# Side-chain swaps in a minibinder against a blue copper domain

The target was a blue (type 1) copper domain-containing protein from Actinomycetes, and the sequence used may represent a single domain of it.

Target sequence: MTGDVVAIKNFAFSPATLKVTTGTTVTWTNQDTDAHTVTSAGSDGPLHSPALATHATYSYRFTKPGTYAYLCSIHPFMTAKVEVTR

The site consisted mostly of loops, with a few strand residues, and was addressed by a helical minibinder of 93 residues.

Starting binder sequence: GLSEEEKRRFLEKFQRIVDYAVENDAYEENRRGDPEEVSREMHRKARAEGLLESADSRFILRYAEEDPEGFREYQRELNEYMRERIRERARRR

Structure prediction before any mutation:
Amino acid sequence: MTGDVVAIKNFAFSPATLKVTTGTTVTWTNQDTDAHTVTSAGSDGPLHSPALATHATYSYRFTKPGTYAYLCSIHPFMTAKVEVTR
Amino acid sequence: GLSEEEKRRFLEKFQRIVDYAVENDAYEENRRGDPEEVSREMHRKARAEGLLESADSRFILRYAEEDPEGFREYQRELNEYMRERIRERARRR
Repeated sequence: MTGDVVAIKNFAFSPATLKVTTGTTVTWTNQDTDAHTVTSAGSDGPLHSPALATHATYSYRFTKPGTYAYLCSIHPFMTAKVEVTR
Repeated sequence: GLSEEEKRRFLEKFQRIVDYAVENDAYEENRRGDPEEVSREMHRKARAEGLLESADSRFILRYAEEDPEGFREYQRELNEYMRERIRERARRR
């Protein structure tokens, strides 16, 4: 099974809106020299990466439909979302 | 390890970056441009204003490695600060 990839580069999540189906594993890869995180924007969200150094990755498998807003908790102007459908 | 003063100074620095982003409508849903361009624009502006420095990455990695629980608290505090500032701006409209 191939997961979808989000690049973290030039202080942005690419793509900023990722659409996947349930069961998809999404992998974030930090391509910046600066550290970043993948952190749910809401207090109850599932995304809680550690600080990601250059080339570090974080993965999460989405099993429930919904819109999952997230940000970098180091650079909180960096925002994005994953839209998960059945 | 990392001093409490360094941690506090770092949090305050990034709270100012949040303030700057709020003042520039970086979180507004109807702002022109896609979110990637908004993020990159805010990065360029924050650098131009001297609010974001290259050394910040090294400090963050040290913080996360040496005090992972404190780093999670830092993340939580900054996120709550951001939410409050976004709410305050919405109320002023």

On the target, Phe11 and the loop from Ile74 to Met78 presented a largely hydrophobic surface, accompanied by polar residues such as Asn10, Ser14, Asp34 and Ser73. All structures and effects on binding were computed rather than measured, each outcome reflecting how a predicted interface scored. Each variant was compared with the baseline, meaning the best design up to that point, and its swaps were carried forward only where stated.

## 1. Q75T

Q75T, in binder helix 5, was predicted to bind more weakly than the starting design. Threonine kept glutamine's hydrogen bond to target Ser73 and added contact with target Thr39, so the contacts did not explain the decline.

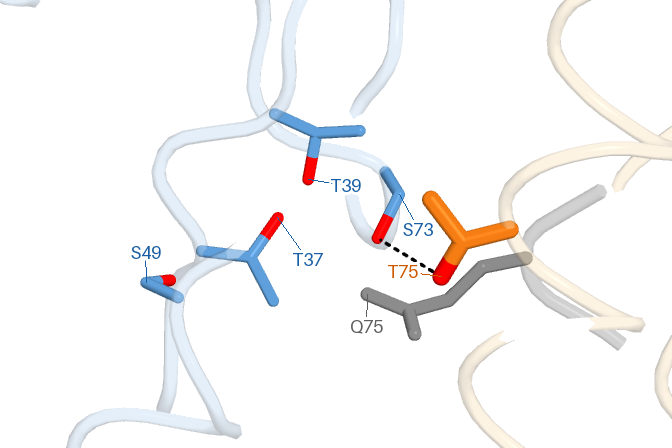
Q75T, with the old side chain in gray, the new one in orange, and target Thr37, Thr39, Ser49 and Ser73 in blue. Throughout, dashed lines are the polar contacts of just the one model drawn; the description keeps to bonds found in a majority of the models.

## 2. L52M/L61P

L52M/L61P ranked lower than the baseline. In a binder loop, residue 52 exchanged target Phe11 for Phe77. In helix 4, residue 61 left target Ala35 and Ala53 for Ala51, and binder Ser57 lost its hydrogen bond to the Ala35 backbone. Proline may have distorted the helix, although its effect was not isolated.

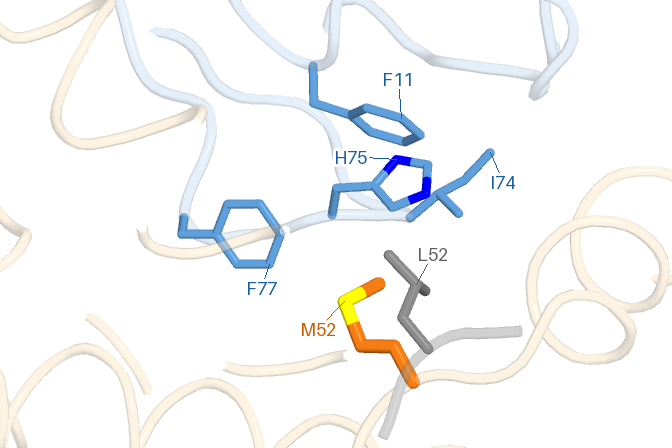
L52M beside target Phe11, His75 and Phe77.

## 3. H43M/L78Y

H43M/L78Y was far inferior by the score. Binder His43, in helix 3, had rested against target Phe11 and Phe77, and binder Leu78, in helix 5, against target Pro76. The variant could not be placed reliably on the target, leaving its new contacts unknown.

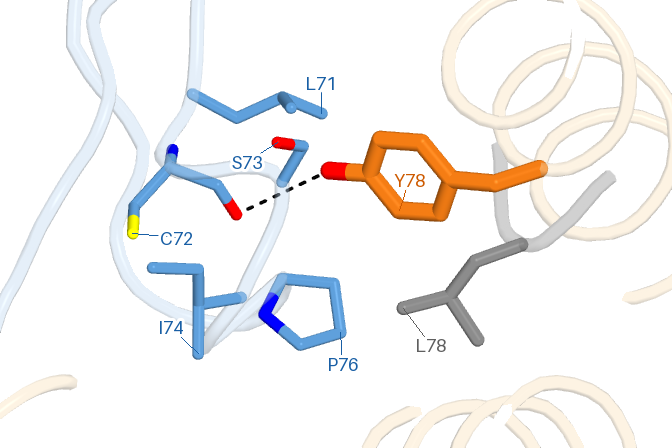
L78Y near target Leu71, Ser73 and Pro76.

## 4. S39M/H43M

Predicted affinity was much lower for S39M/H43M. Binder Ser39, in helix 3, had fitted against target Ala12 and Met78 while hydrogen-bonding to the Phe77 backbone, a bond that methionine's side chain cannot donate. No dependable complex emerged. Both variants containing H43M had fallen sharply, which implicated that swap without isolating it.

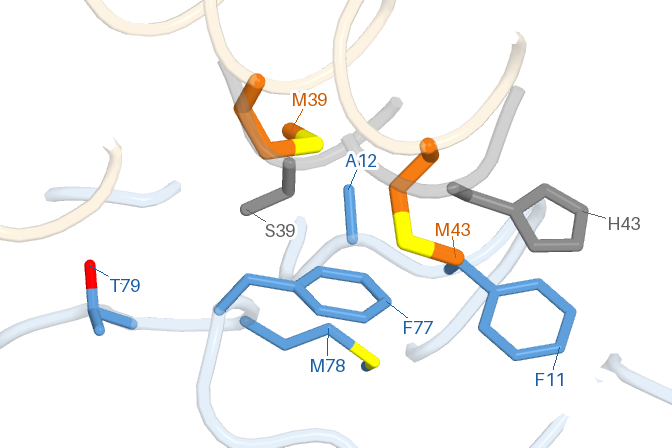
S39M/H43M laid onto the baseline pose, with target Phe11, Ala12, Phe77 and Met78.

## 5. L52V

L52V was predicted to bind more tightly and became the baseline. The shorter loop residue kept target His75 and traded Phe11 for Phe77. Binder Ser57 and Leu61 gained contact with target Ala35 and Ala51, respectively, though binder Leu78 lost target Pro76. The compact, branched valine may have let helix 4 settle closer.

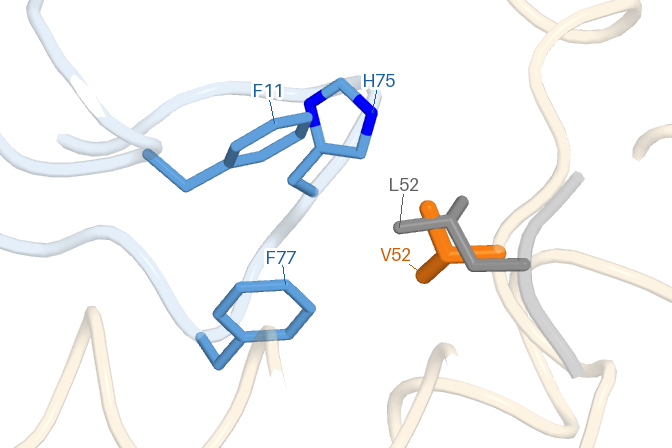
L52V with target Phe11, His75 and Phe77.

## 6. E36N/R72M

E36N/R72M ranked lower than the new baseline. Binder Glu36, in helix 3, had hydrogen-bonded to target Ser14 and the Ala16 backbone; asparagine kept the first bond but moved the second to the Phe13 backbone. In helix 5, Met72 lost arginine's contact with target His48. Either swap could have been responsible.

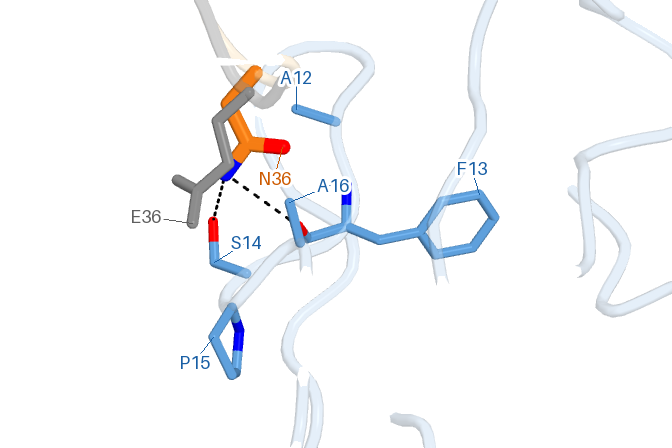
E36N beside target Phe13, Ser14 and Ala16.

## 7. E36R/V52M

E36R/V52M was predicted to bind far worse. Binder Arg36 lay along target Ala12, Phe13, Ser14 and Ala16 without glutamate's hydrogen bonds, while binder Met52 kept valine's partners. Greater bulk at either position, or the reversed charge at 36, may have contributed.

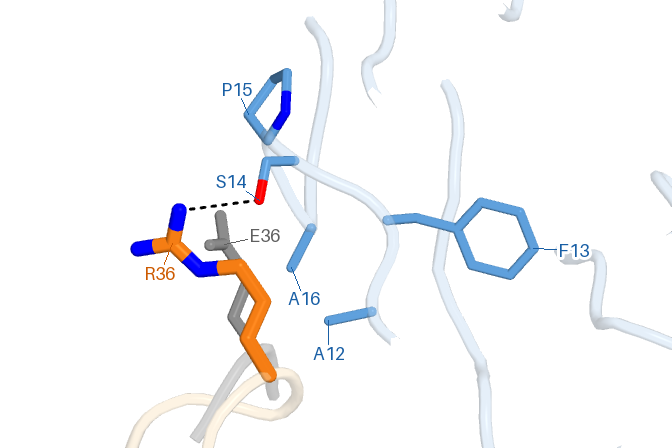
E36R along target Ala12 to Ala16.

## 8. R40N/M42Y

The helix 3 pair R40N/M42Y ranked far lower. Binder Arg40 had hydrogen-bonded to the backbone of target Lys9 and Asn10, and binder Met42 had leaned on target Phe77. Asparagine may have been too short or tyrosine too bulky, but the variant's placement was too uncertain to tell.

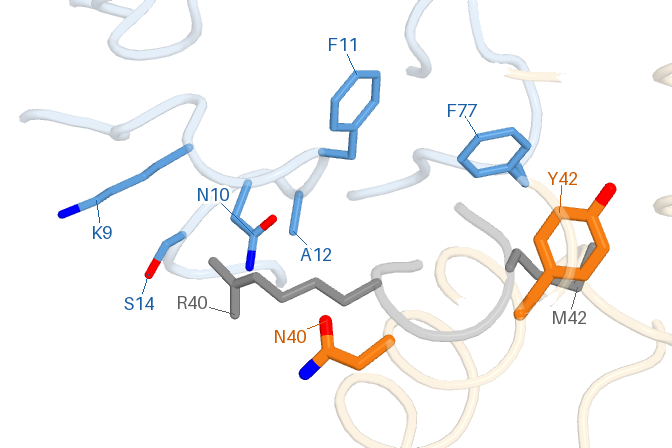
R40N/M42Y superimposed on the baseline pose, with target Lys9, Asn10 and Phe77.

## 9. E36V

E36V left predicted affinity about the same. Valine touched only target Ser14 and made neither of glutamate's hydrogen bonds, while binder Gln75 settled against target Thr39. Those bonds therefore appeared dispensable, at least with a compact replacement.

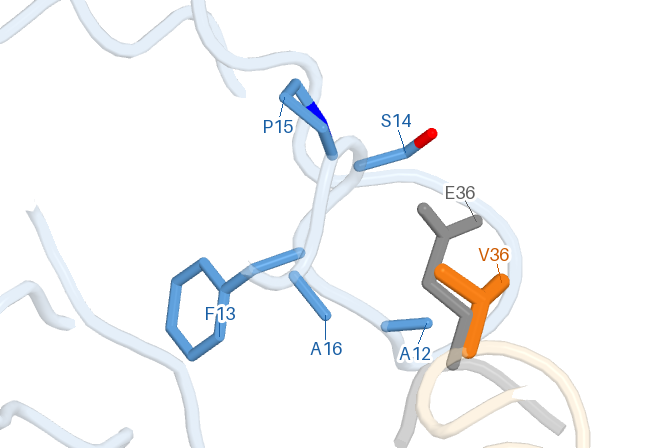
E36V near target Ala12, Ser14 and Ala16.

## 10. F14M/Y27R

F14M/Y27R ranked about level with the baseline. In binder helix 1, Met14 preserved contact with target Ile74. In helix 2, Arg27 gave up tyrosine's contacts with target Pro76, Phe77 and Thr79, including a backbone hydrogen bond. New helix 5 contacts with target Thr39, Ala41 and Ser73 may have compensated.

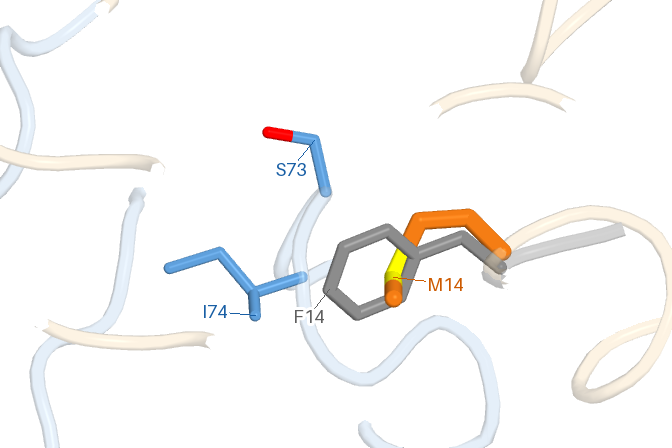
F14M beside target Ser73 and Ile74.

## 11. E36P

E36P was predicted to bind much more weakly. Proline touched target Ala12 and Ala16 without hydrogen bonds, and binder Val52 lost target His75. Since valine at 36 had shed the same bonds harmlessly, proline's constraint on the helix 3 backbone was the likelier cause.

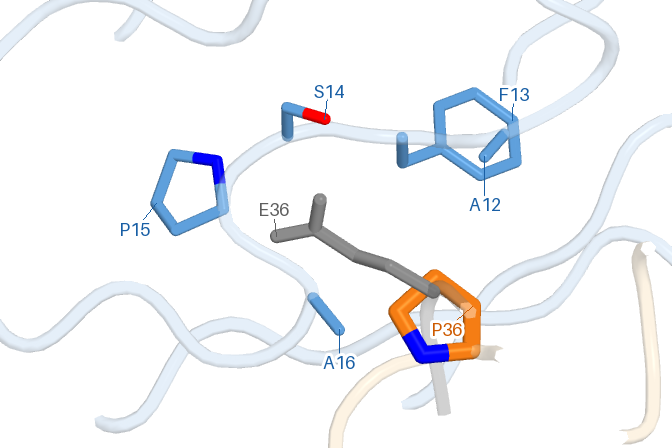
E36P with target Ala12, Ser14 and Ala16.

## 12. E36Y

By the score, E36Y was far inferior. The ring lay against target Ala12 and Ser14 without glutamate's hydrogen bonds, and binder Arg40 lost its bonds to the target Lys9 and Asn10 backbone. Binder Ser39 also switched its backbone partner from target Phe11 to Phe77. The bulky ring had probably disturbed its neighbours along helix 3.

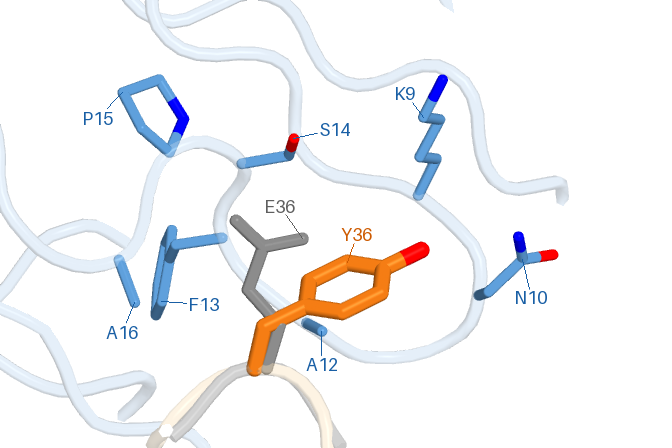
E36Y near target Lys9, Asn10, Ala12 and Ser14.

## 13. R40I/L61I

R40I/L61I had lower predicted affinity. Binder Ile40 still touched target Asn10 and Ala12 but could not supply arginine's hydrogen bonds. Binder Ile61 kept target Ala35 and lost Ala51 and Ala53. Both swaps removed interactions, and their shares of the decline could not be separated.

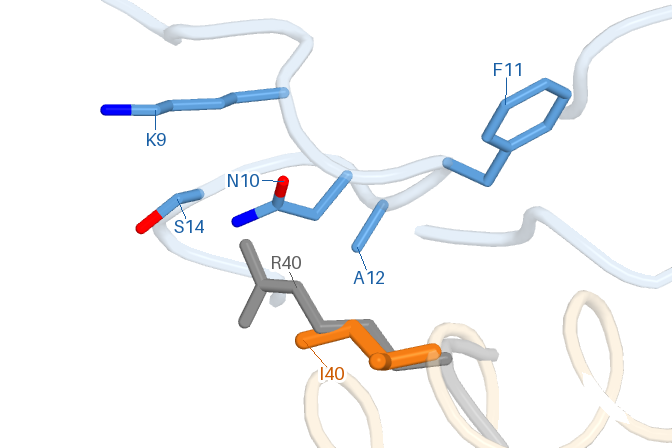
R40I beside target Lys9, Asn10 and Ala12.

## 14. E36Q/A46L

E36Q/A46L was predicted to bind worse. Binder Gln36 kept the hydrogen bond to target Ser14 but lost Ala16. Further along helix 3, Leu46 pressed against target Phe77, which alanine had only grazed. Since E36V had also lost Ala16 without penalty, these contacts offered no clear explanation.

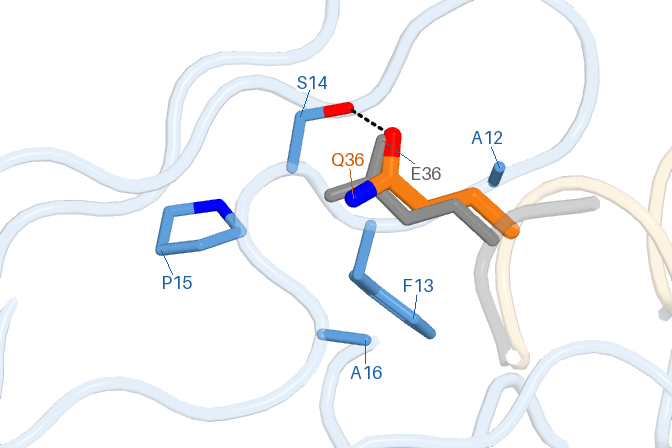
E36Q with target Ala12, Ser14 and Ala16.

## 15. E36W/Q75L

E36W/Q75L ranked much lower. Binder Trp36 touched only target Ala12, and binder Arg40 lost its backbone hydrogen bonds as it had with tyrosine, again suggesting that a large ring at 36 was disruptive. Binder Leu75 also forfeited glutamine's bonds to target Thr39 and Ser73, which may have added to the cost.

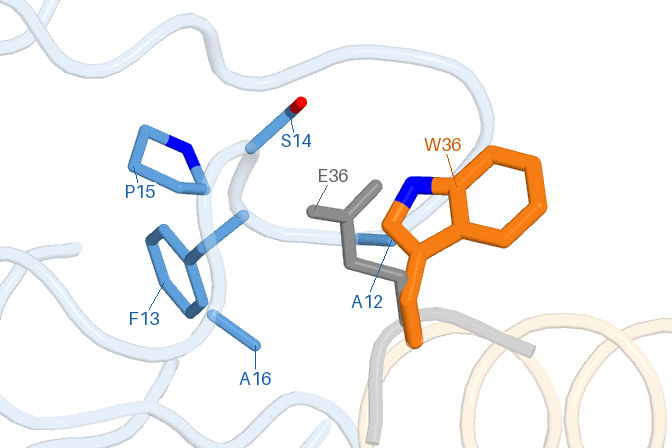
E36W along target Ala12 to Ala16.

## 16. N30A/A64S

N30A/A64S was superior by the score, and both swaps joined L52V in the baseline. In helix 4, Ala64 had only brushed target Ala51, whereas serine sat against it and hydrogen-bonded to its backbone; binder Ile60 also reached that residue. In helix 2, Asn30 had made no consistent contact, and alanine just grazed target Thr79. The new hydrogen bond was a plausible contributor, but neither swap was tested alone.

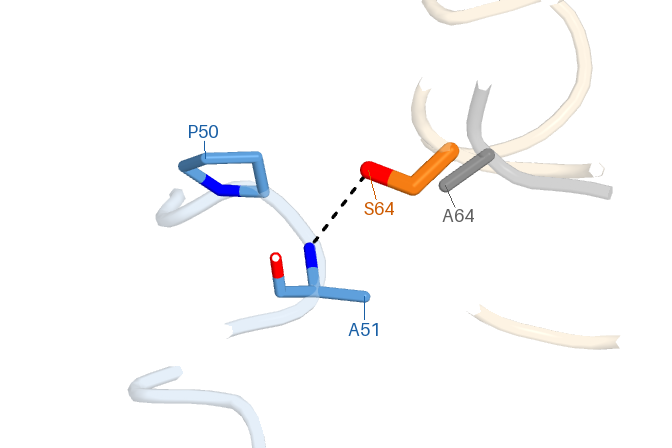
A64S beside target Pro50 and Ala51.

## 17. I17P/R40K

Predicted affinity was far lower for I17P/R40K. Binder Ile17 had rested on target Pro76 and Phe77, which proline scarcely reached, and proline may also have disrupted helix 1. Binder Lys40 retained the positive charge and contact with target Ala12, but lost arginine's hydrogen bonds to the target backbone.

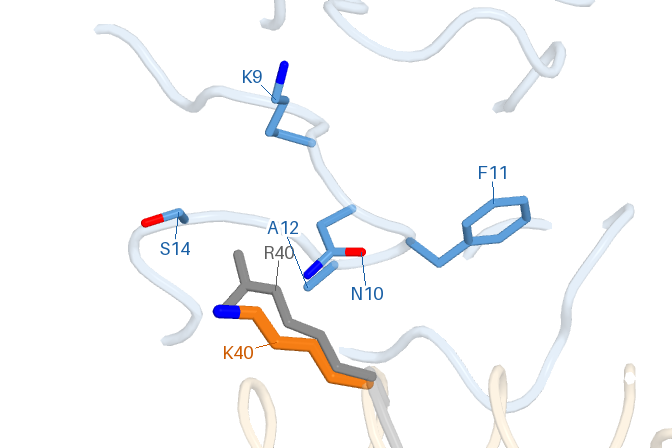
R40K near target Lys9, Asn10 and Ala12.

## 18. R47K

R47K, in helix 3, was predicted to bind about as well as the baseline. Arginine's salt bridge with target Asp34 disappeared, and lysine found no lasting partner. The bridge apparently contributed little, as is common for charge pairs exposed to water.

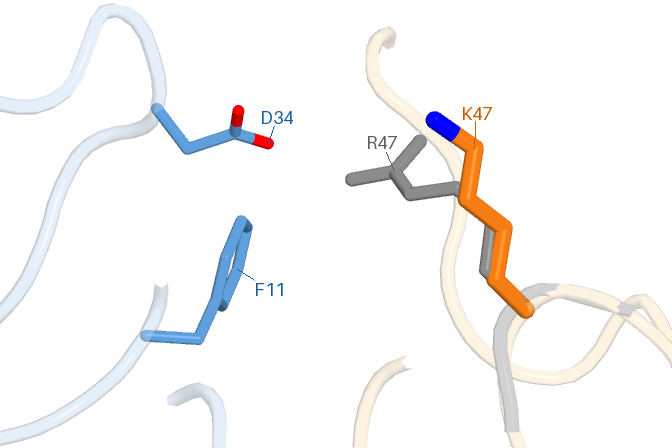
R47K with target Phe11 and Asp34.

## 19. F14I/I60A

F14I/I60A ranked higher, and both swaps were kept. Binder Ile14 retained target Ile74 and added Pro76, while Ala60, in helix 4, retained target Ile74 and released Ala51. Binder Ser57 gained a hydrogen bond to target Asp34, and binder Ser39 moved its bond from the target Phe11 backbone to that of Phe77. Together, the smaller side chains may have allowed a closer fit around Ile74.

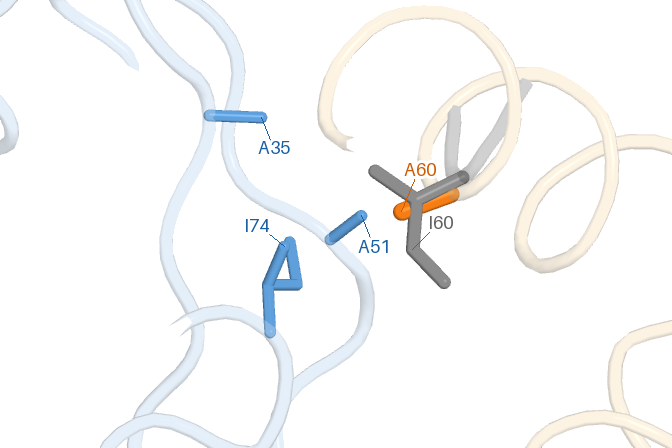
I60A among target Ala35, Ala51 and Ile74.

## The resulting design and the target's preferences

The best design overall carried F14I/N30A/L52V/I60A/A64S. It ranked far higher than the start, and its interface was predicted with confidence.

Final binder sequence: GLSEEEKRRFLEKIQRIVDYAVENDAYEEARRGDPEEVSREMHRKARAEGLVESADSRFALRYSEEDPEGFREYQRELNEYMRERIRERARRR

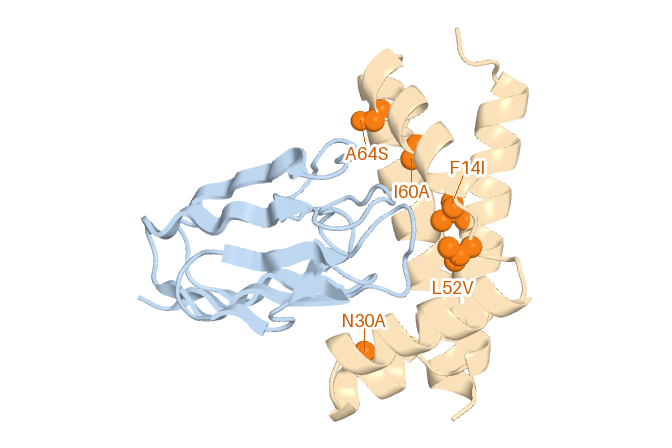
The final complex, with the target in pale blue, the binder in pale orange and the side chains that differ from the start as orange spheres.

The predictions favored a largely hydrophobic cover for target Ile74 to Phe77, supplied by binder Ile14, Ile17, Val18, Met42, Val52 and Ala60, with binder His43 against target Phe11 and Phe77. Compact side chains were preferred at 52 and, as a pair, at 14 and 60. Binder Leu61 suited the patch formed by target Ala35, Ala51 and Ala53.

Around this core, the higher-ranking designs used hydrogen bonds to the target backbone, made by small serines at binder positions 39, 57 and 64 and a long arginine at 40. Glutamine was favored at 75, facing target Thr39 and Ser73. Binder position 36 accepted glutamate or valine, and the salt bridge from 47 appeared optional.

The predictions argued most directly against proline or tyrosine at 36 and threonine at 75. With less certainty, because the swaps came in pairs, they also disfavored tryptophan or arginine at 36, proline at 17 or 61, methionine at 52, and replacement of binder Arg40 or His43.